The target is the glycerol uptake operon antiterminator from Eubacteriales.

Target sequence: MESIIECLEANPIIAALPHTELLQQALHSSVNVVFLLSGSILTLQDIVNELKDRGKRVFVHIDLIDGLGKDLAAVDYLRYRIQVDGILSTKNNLLKYGKEIGLVTVQRLFLVDSRSFESGIKMVQSYDPDFVEVMPGIVPKAIAELKHKIPQPVIAGGMITSKQDIIQALGAGAVAVSTSKAELWEL

Starting minibinder sequence: DSPISWIRDGIKKYEGQSPELRELAARKQEIRDENEGGFSEDSLEELFDVLDKIILVLEELIEASQ

Folding the sequences together gives this model.
């Protein structure tokens, strides 16, 4: 069984789904990893089963699922009942617990000002997520800086709308690029 | 200008047509104003939660404008 990092080495494009309209395109694409950035407890099992049946690795943004609590029981549910591969959250206690029970974890950092960015790096050092996603992903200088400051592999995400954006993010040292533009899933 | 201005410029461009974006932008600024001396762990998580939503809304609005 390939690790997540090995899946990204084979294809560094992550399909981000802010809505379910493009699920079929993600299912039929060459991407290996999918980020579910919306959903409902009513349909989540079916969506995850479809993706896994097509060999996709599935991450869920726990904070963005309708009807799902923001607590440790929700993390257990995703790990043991739904059987996702990983989670994203802005809540570090959920990420820490998820990692302890075998989920791959992604912590997001945001480029809004230097003070909050530096505080975010300190949180990464304290909580030790498996991956860090820097947002927006269109600032190669910030990607390169982050790569030198933390040991975690860096994903570039947010506002990725062109092939050039992807090339620049990977060139700056991101291991993968997350995009909701289905046109970019086919490289 | 600098890539850091990206969120600010996006908010200015689209907030007139999105009550959701206006509310999120106001909340972002409120959190930053309340934490000028530094962020606690909780206040930074709250800021990141708001920014997460702002980026999703901006991506949606940019896509719709094509």
């Amino acid at each position: 069984m390939e690790s997540i990092i090995e899946c990204l080495e084979a294809n560094p494009i992550i399909a981000a789904l802010p809505h379910t309209e493009l699920l079929q395109q993600a299912l039929h694409s060459s991407v290996n990893v999918v980020f579910l950035l919306s959903g409902s407890i009513l349909t989540l099992q079916d969506i995850v089963n479809e993706l896994k049946d097509r060999g996709k690795r599935v991450f869920v943004h726990i904070d963005l699922i309708d009807g799902l609590g923001k607590d440790l029981a929700a993390v257990d549910y995703l790990r043991y009942r739904i059987q996702v591969d990983g989670i994203l959250s802005t809540k570090n206690n959920l990420l820490k617990y998820g990692k302890e029970i075998g989920l791959v974890t992604v912590q997001r950092l945001f480029l809004v000002d230097s003070r909050s960015f530096e505080s975010g790096i300190k949180m990464v050092q304290s909580y030790d997520p498996d991956f860090v996603e820097v947002m927006p992903g269109i600032v190669p200088k910030a990607i390169a800086e982050l790569k030198h400051k933390i040991p975690q592999p860096v994903i570039a995400g947010g506002m990725i709308t062109s092939k050039q954006d992807i090339i620049q993010a990977l060139g700056a040292g991101a291991v993968a690029v997350s995009t909701s533009k289905a046109e970019l899933w086919e490289l | 200008d600098s890539p850091i201005s990206w969120i600010r410029d996006g908010i200015k461009k689209y907030e007139g047509q999105s009550p959701e974006l206006r509310e999120l932008a106001a909340r972002k600024q409120e959190i930053r104003d309340e934490n000028e001396g530094g962020f606690s762990e909780d206040s930074l998580e709250e800021l990141f939660d708001v920014l997460d939503k702002i980026i999703l809304v901006l991506e949606e609005l940019i896509e719709a404008s094509q």

All structures and effects on binding described here are computed, and none was measured in an experiment.

## Variant 1: F39Y

The substitution F39Y is predicted to leave binding about the same as in the starting design, which serves as the first template. Binder Phe39 sits in a loop and rests against target Ser116. Tyrosine keeps that contact and also reaches target Arg115, while binder Gln66 gains a hydrogen bond to target Lys181. The added hydroxyl appears to be accommodated without any clear benefit, so the template keeps Phe39.

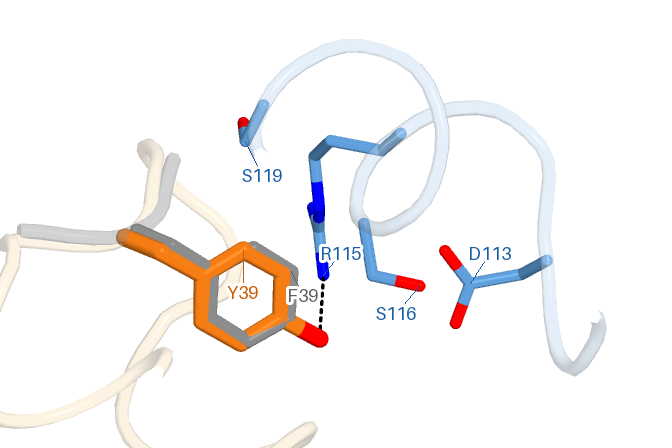
F39Y beside target Asp113, Arg115, Ser116 and Ser119, with the old side chain in gray, the new one in orange and target residues in blue. Throughout, dashed lines are the polar contacts of just the one model drawn; the text counts only contacts that most of the models share.

## Variant 2: E60H

Predicted binding holds steady with E60H. In the template, Glu60 on binder helix 3 forms a hydrogen bond with target His19, whereas histidine finds no lasting partner. Elsewhere, binder Asn35 gains a backbone hydrogen bond to target Arg115. Either the bond to His19 contributes little or the new one offsets its loss. The substitution is not carried forward.

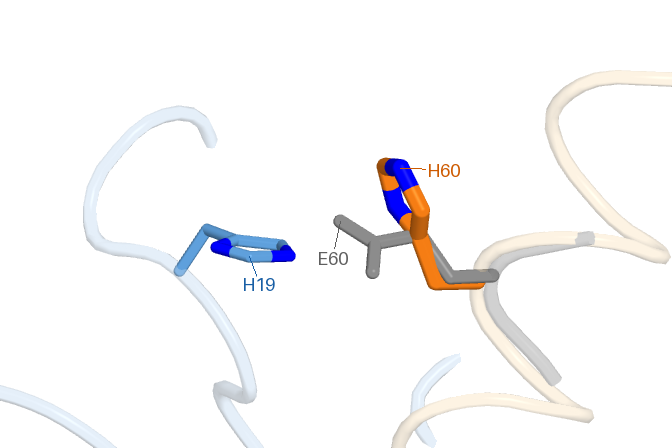
E60H and target His19.

## Variant 3: F48V

F48V is predicted to diminish binding. The ring of Phe48, on binder helix 3, lies against target Thr90, Leu109, Phe110 and Gly120, and the shorter valine reaches only Thr90 and Phe110. Binder Leu44 also loses contact with target Met123, and the salt bridge from binder Glu63 to target Lys181 disappears.

Valine is still hydrophobic, so the likely problem is size: it leaves part of a largely nonpolar site unfilled. Its branching close to the backbone also makes it less suited to a helix. Phe48 stays.

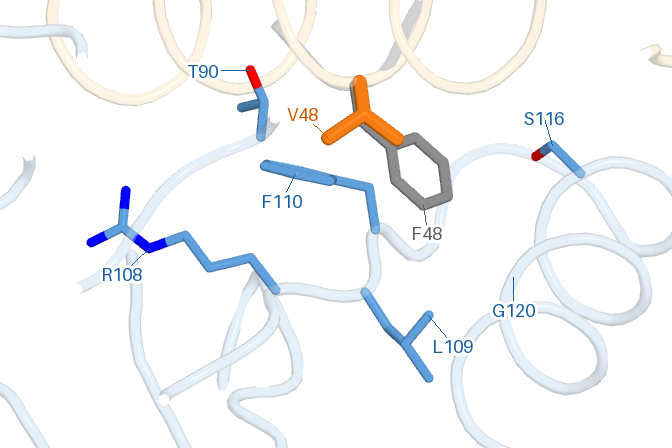
F48V among target Thr90, Leu109, Phe110 and Gly120.

## Variant 4: E36V

With E36V, modelled binding is essentially unchanged. Binder Glu36 lies in a loop and bonds to target Arg115 through its backbone, and valine preserves that hydrogen bond. A main-chain interaction can survive a change of side chain, which probably explains why the negative charge is dispensable even near an arginine. The template remains as it is.

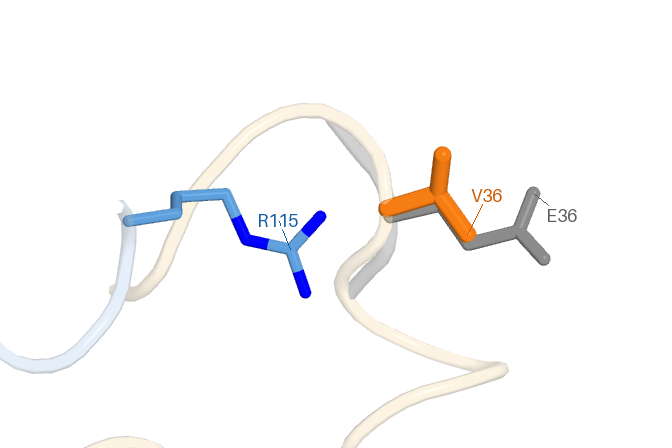
E36V and target Arg115.

## Variant 5: R32V

R32V has no appreciable effect on predicted binding. Arg32, on binder helix 2, forms a salt bridge with target Asp113; valine gives this up and only grazes target Arg115. New contacts appear elsewhere, from binder Trp6, Phe39 and Ile62 to target Pro136, Arg115 and Met159, respectively. These may compensate, or the salt bridge may be worth little, as is common when water competes for the charges. The template retains Arg32.

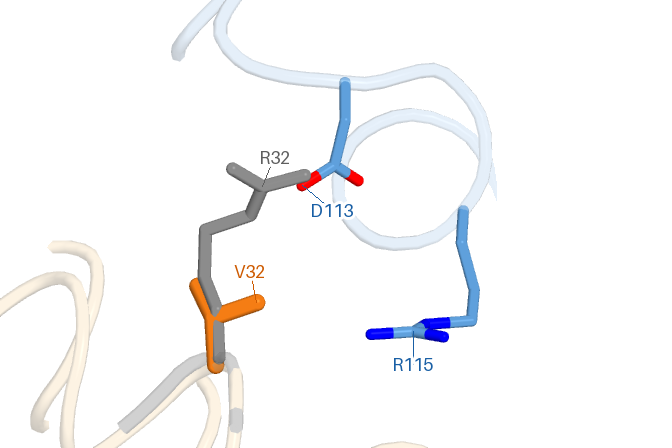
R32V near target Asp113 and Arg115.

## Variant 6: E45Y

The E45Y variant is predicted to diminish binding sharply. Glu45, on binder helix 3, lies along target Lys91 and Met123 and forms hydrogen bonds with both the backbone and the side chain of target Asn92. Tyrosine keeps the backbone bond and adds packing against target Thr90 and Asn92, but loses the bond to the Asn92 side chain. Farther along the helix, binder Asp52 and Leu58 no longer lean on target Arg108 and Met159, respectively.

A plausible reading is that the carboxylate suits the hydrogen-bond donors of Asn92, while a rigid, uncharged ring disturbs the seating of the helix. Touching more of the target locally does not make up for that. Glu45 is kept.

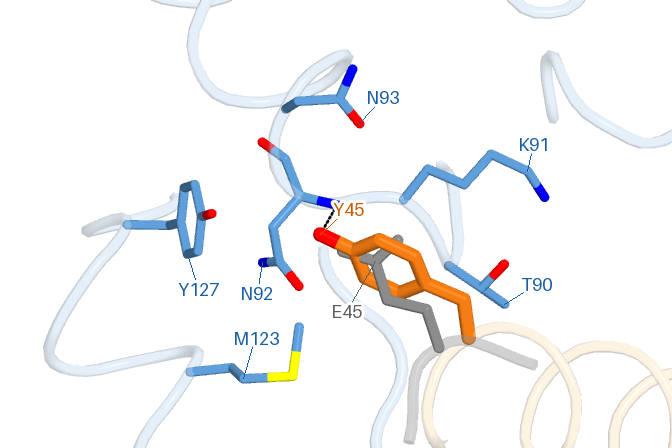
E45Y with target Thr90, Lys91, Asn92 and Met123.

## Variant 7: W6I

W6I is predicted to boost binding. Trp6, on binder helix 1, meets the hydrophobic side chains of target Ile138 and Met159. Isoleucine holds on to both and adds target Pro136, and nearby binder Ile4 comes into contact with target Ser114. The smaller aliphatic group may fit this patch better than a broad indole does, letting helix 1 settle against the target. This variant becomes the template.

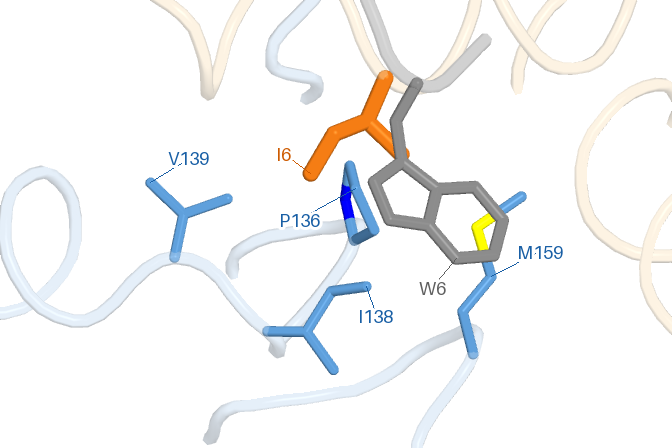
W6I beside target Pro136, Ile138, Val139 and Met159.

## Variant 8: E59L

Made on the W6I template, E59L is expected to diminish binding greatly. Glu59, on binder helix 3, both rests against target Met159 and forms a hydrogen bond with its backbone. Leucine does neither and merely brushes target Ser180. In addition, binder Asp52 now lies close to target Asp63, bringing like charges together.

A leucine side chain cannot accept a hydrogen bond, and the result suggests that this polar link helps hold the far end of helix 3 against the target loop. The template keeps Glu59.

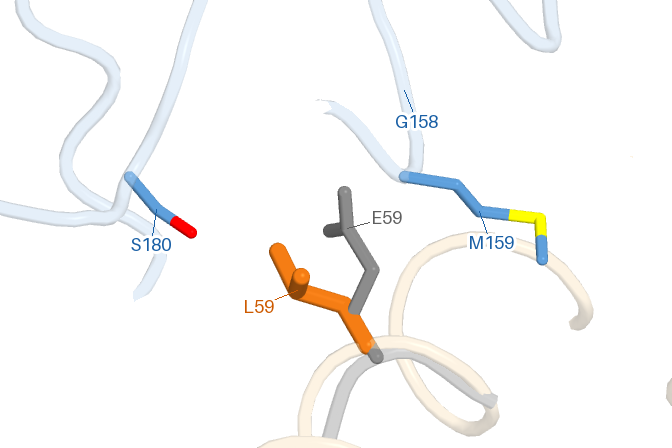
E59L near target Gly158, Met159 and Ser180.

## Variant 9: I4F

Adding I4F is predicted to boost binding over the template. Ile4, on binder helix 1, touches target Val112, Asp113 and Ser114, and phenylalanine extends this coverage along the same loop to Leu111. The larger ring probably buries more nonpolar surface.

The gain comes despite some apparent costs. Binder Pro3 loses contact with target Val139, and binder Asp52 sits near the negative charge of target Asp63 and loses its packing against target Arg108, although their salt bridge remains. The template now carries both I4F and W6I.

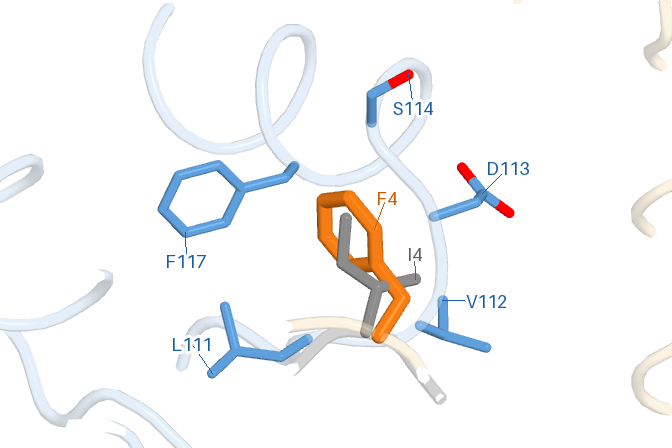
I4F alongside target Leu111, Val112, Asp113 and Ser114.

## Variant 10: F39Y

On the template with Phe4 and Ile6, F39Y leaves predicted binding much as it is. Binder Phe39 already contacts target Arg115 and Ser116 here, and tyrosine adds a hydrogen bond to target Asp113. Polar groups must give up bonds to water in order to pair, which may be why the new bond brings no evident gain. Either ring serves in both backgrounds, and Phe39 stays.

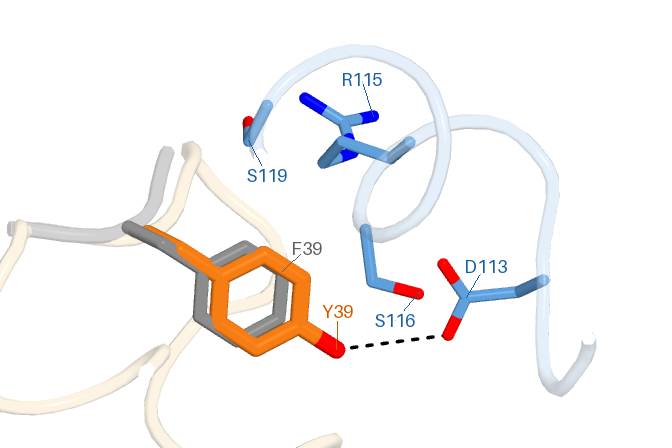
F39Y with target Asp113, Arg115, Ser116 and Ser119.

## Variant 11: I6V

The predicted effect of I6V on binding is neutral. Valine is a carbon smaller than binder Ile6 but still reaches target Pro136, Ile138 and Met159, supporting the idea that a compact, branched side chain is enough for this patch. The backbone hydrogen bond from binder Glu36 to target Arg115 is lost without an obvious penalty. The template continues with Ile6.

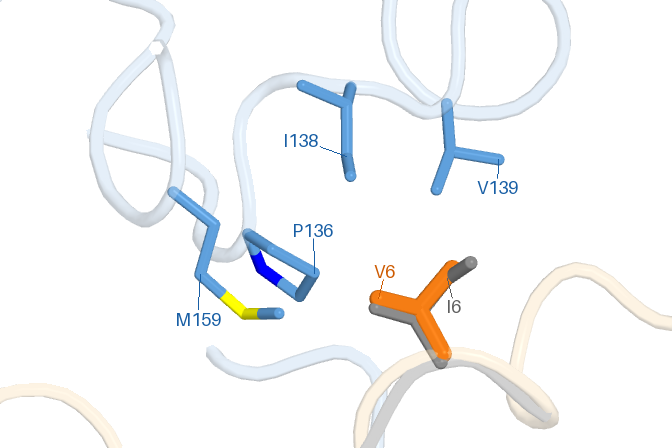
I6V beside target Pro136, Ile138, Val139 and Met159.

## Variant 12: R32V

Repeating R32V on the current template makes little difference to computed binding. Binder Arg32 lies against target Asp113 and forms a salt bridge with it, whereas valine makes only glancing contact. Binder Lys28 meanwhile picks up target Val112. The salt bridge thus appears dispensable in both backgrounds, but removing it offers no advantage, and Arg32 is retained.

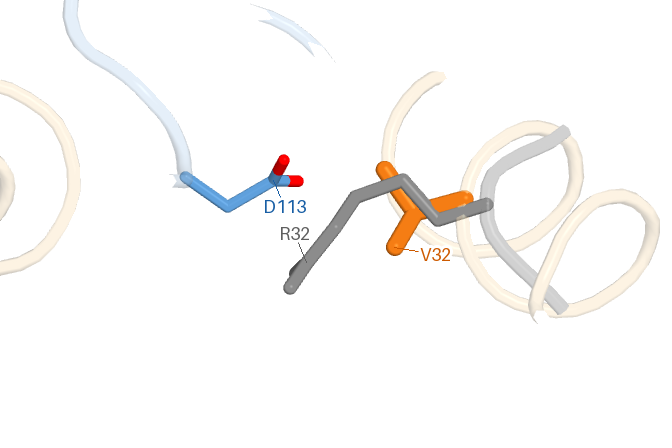
R32V and target Asp113.

## Variant 13: L58F

L58F is predicted neither to boost nor to diminish binding appreciably. Leu58, on binder helix 3, has no persistent contact with the target in this template. Phenylalanine reaches target Met159, and binder Ile7 gains a contact with target Val112. The contacts do not explain why this extra nonpolar packing goes unrewarded. The substitution is left out.

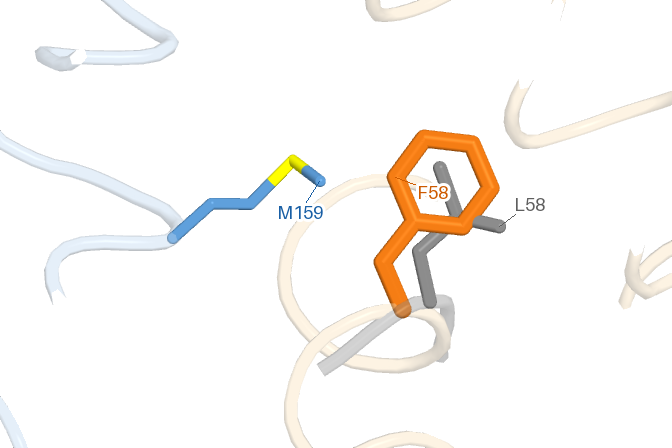
L58F and target Met159.

## Variant 14: F48Y

Binding is predicted to stay level with F48Y. Like binder Phe48, tyrosine lies against target Thr90, Leu109 and Phe110. It trades the contact with target Gly120 for a hydrogen bond to the backbone of target Ser116, and binder Glu63 gains a salt bridge with target Lys181. Set beside F48V, this suggests that the site needs the reach of a ring and tolerates a hydroxyl that can find a partner. Phe48 remains in the template.

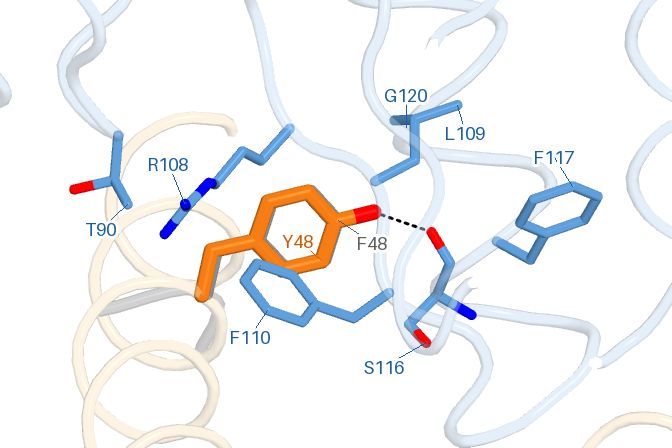
F48Y among target Thr90, Leu109, Phe110, Ser116 and Gly120.

## Variant 15: L44W

The substitution L44W is predicted to diminish binding. Leu44, on binder helix 3, fits against target Ser116, Ser119 and Met123. Tryptophan keeps these contacts, extends to target Leu109 and Gly120, and forms a hydrogen bond with the Ser116 backbone. However, binder Phe48, one helical turn away, loses its own contact with Gly120. The indole may be crowding space that Phe48 already uses well, so its wider footprint need not mean a better fit. Leu44 is kept.

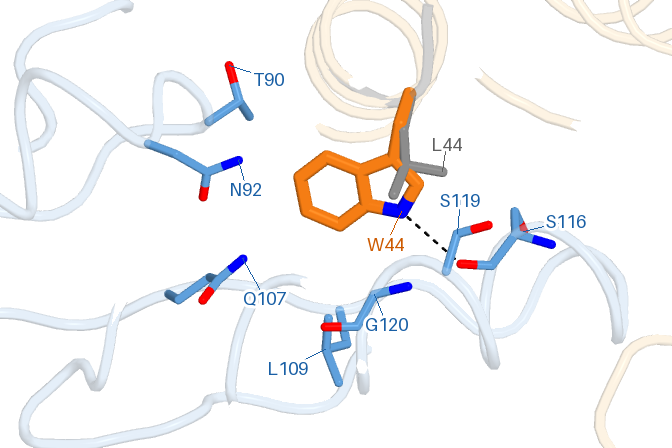
L44W with target Leu109, Ser116, Ser119 and Gly120.

## Variant 16: I62V

No real change in binding is predicted for I62V. Ile62, toward the end of binder helix 3, only skims target Met159, and valine does the same. The position seems too peripheral for so small a change to matter, and the template is unaltered.

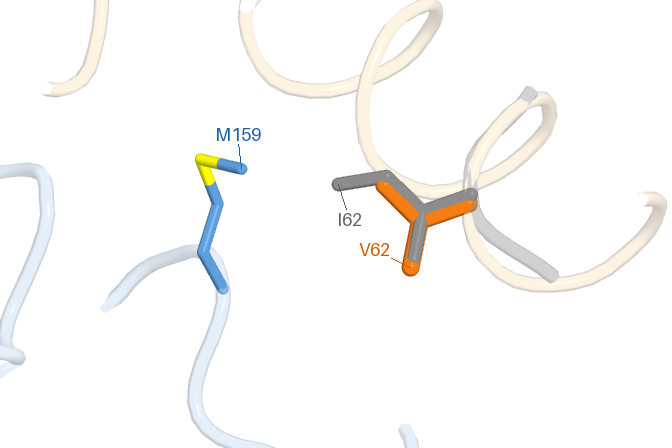
I62V and target Met159.

## The final design and what the target favors

The best design overall is variant 9, which carries I4F and W6I and is predicted to bind far better than the starting design.

Final sequence: DSPFSIIRDGIKKYEGQSPELRELAARKQEIRDENEGGFSEDSLEELFDVLDKIILVLEELIEASQ

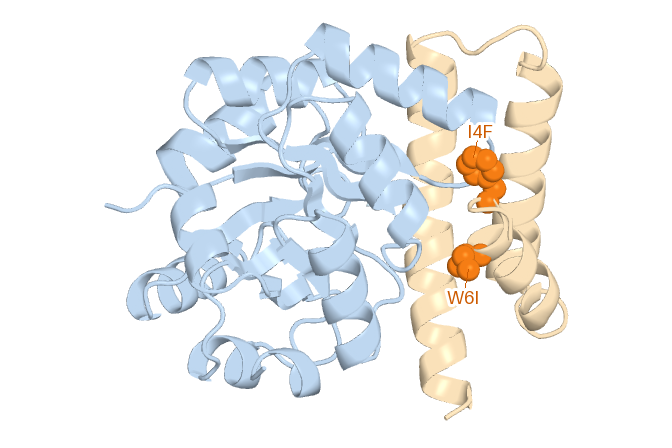
The whole final complex, with the target in pale blue, the binder in pale orange and the side chains that differ from the start (I4F and W6I) as orange spheres.

On binder helix 1, the predictions favor hydrophobic side chains sized to their sites: phenylalanine at position 4 against the target loop from Leu111 to Ser114, and isoleucine or valine in preference to tryptophan at position 6, against target Pro136, Ile138 and Met159.

Binder helix 3 supplies most of the interface. Here the predictions favor leucine at position 44 and phenylalanine or tyrosine at 48, flanked by Glu45 bonding to target Asn92 and Glu59 bonding to the backbone of target Met159. Binder Leu51 and Ile55 also meet target Phe110, and binder Asp52 pairs with target His61 and Arg108, though no variant tests these positions. Binder positions 32, 36, 39, 58, 60 and 62 tolerate the substitutions tried without gaining from them.

The predictions argue against shrinking the ring at position 48 to valine or enlarging position 44 to tryptophan, and most strongly against exchanging the hydrogen-bonding glutamates at 45 and 59 for aromatic or nonpolar side chains, as in E45Y and E59L.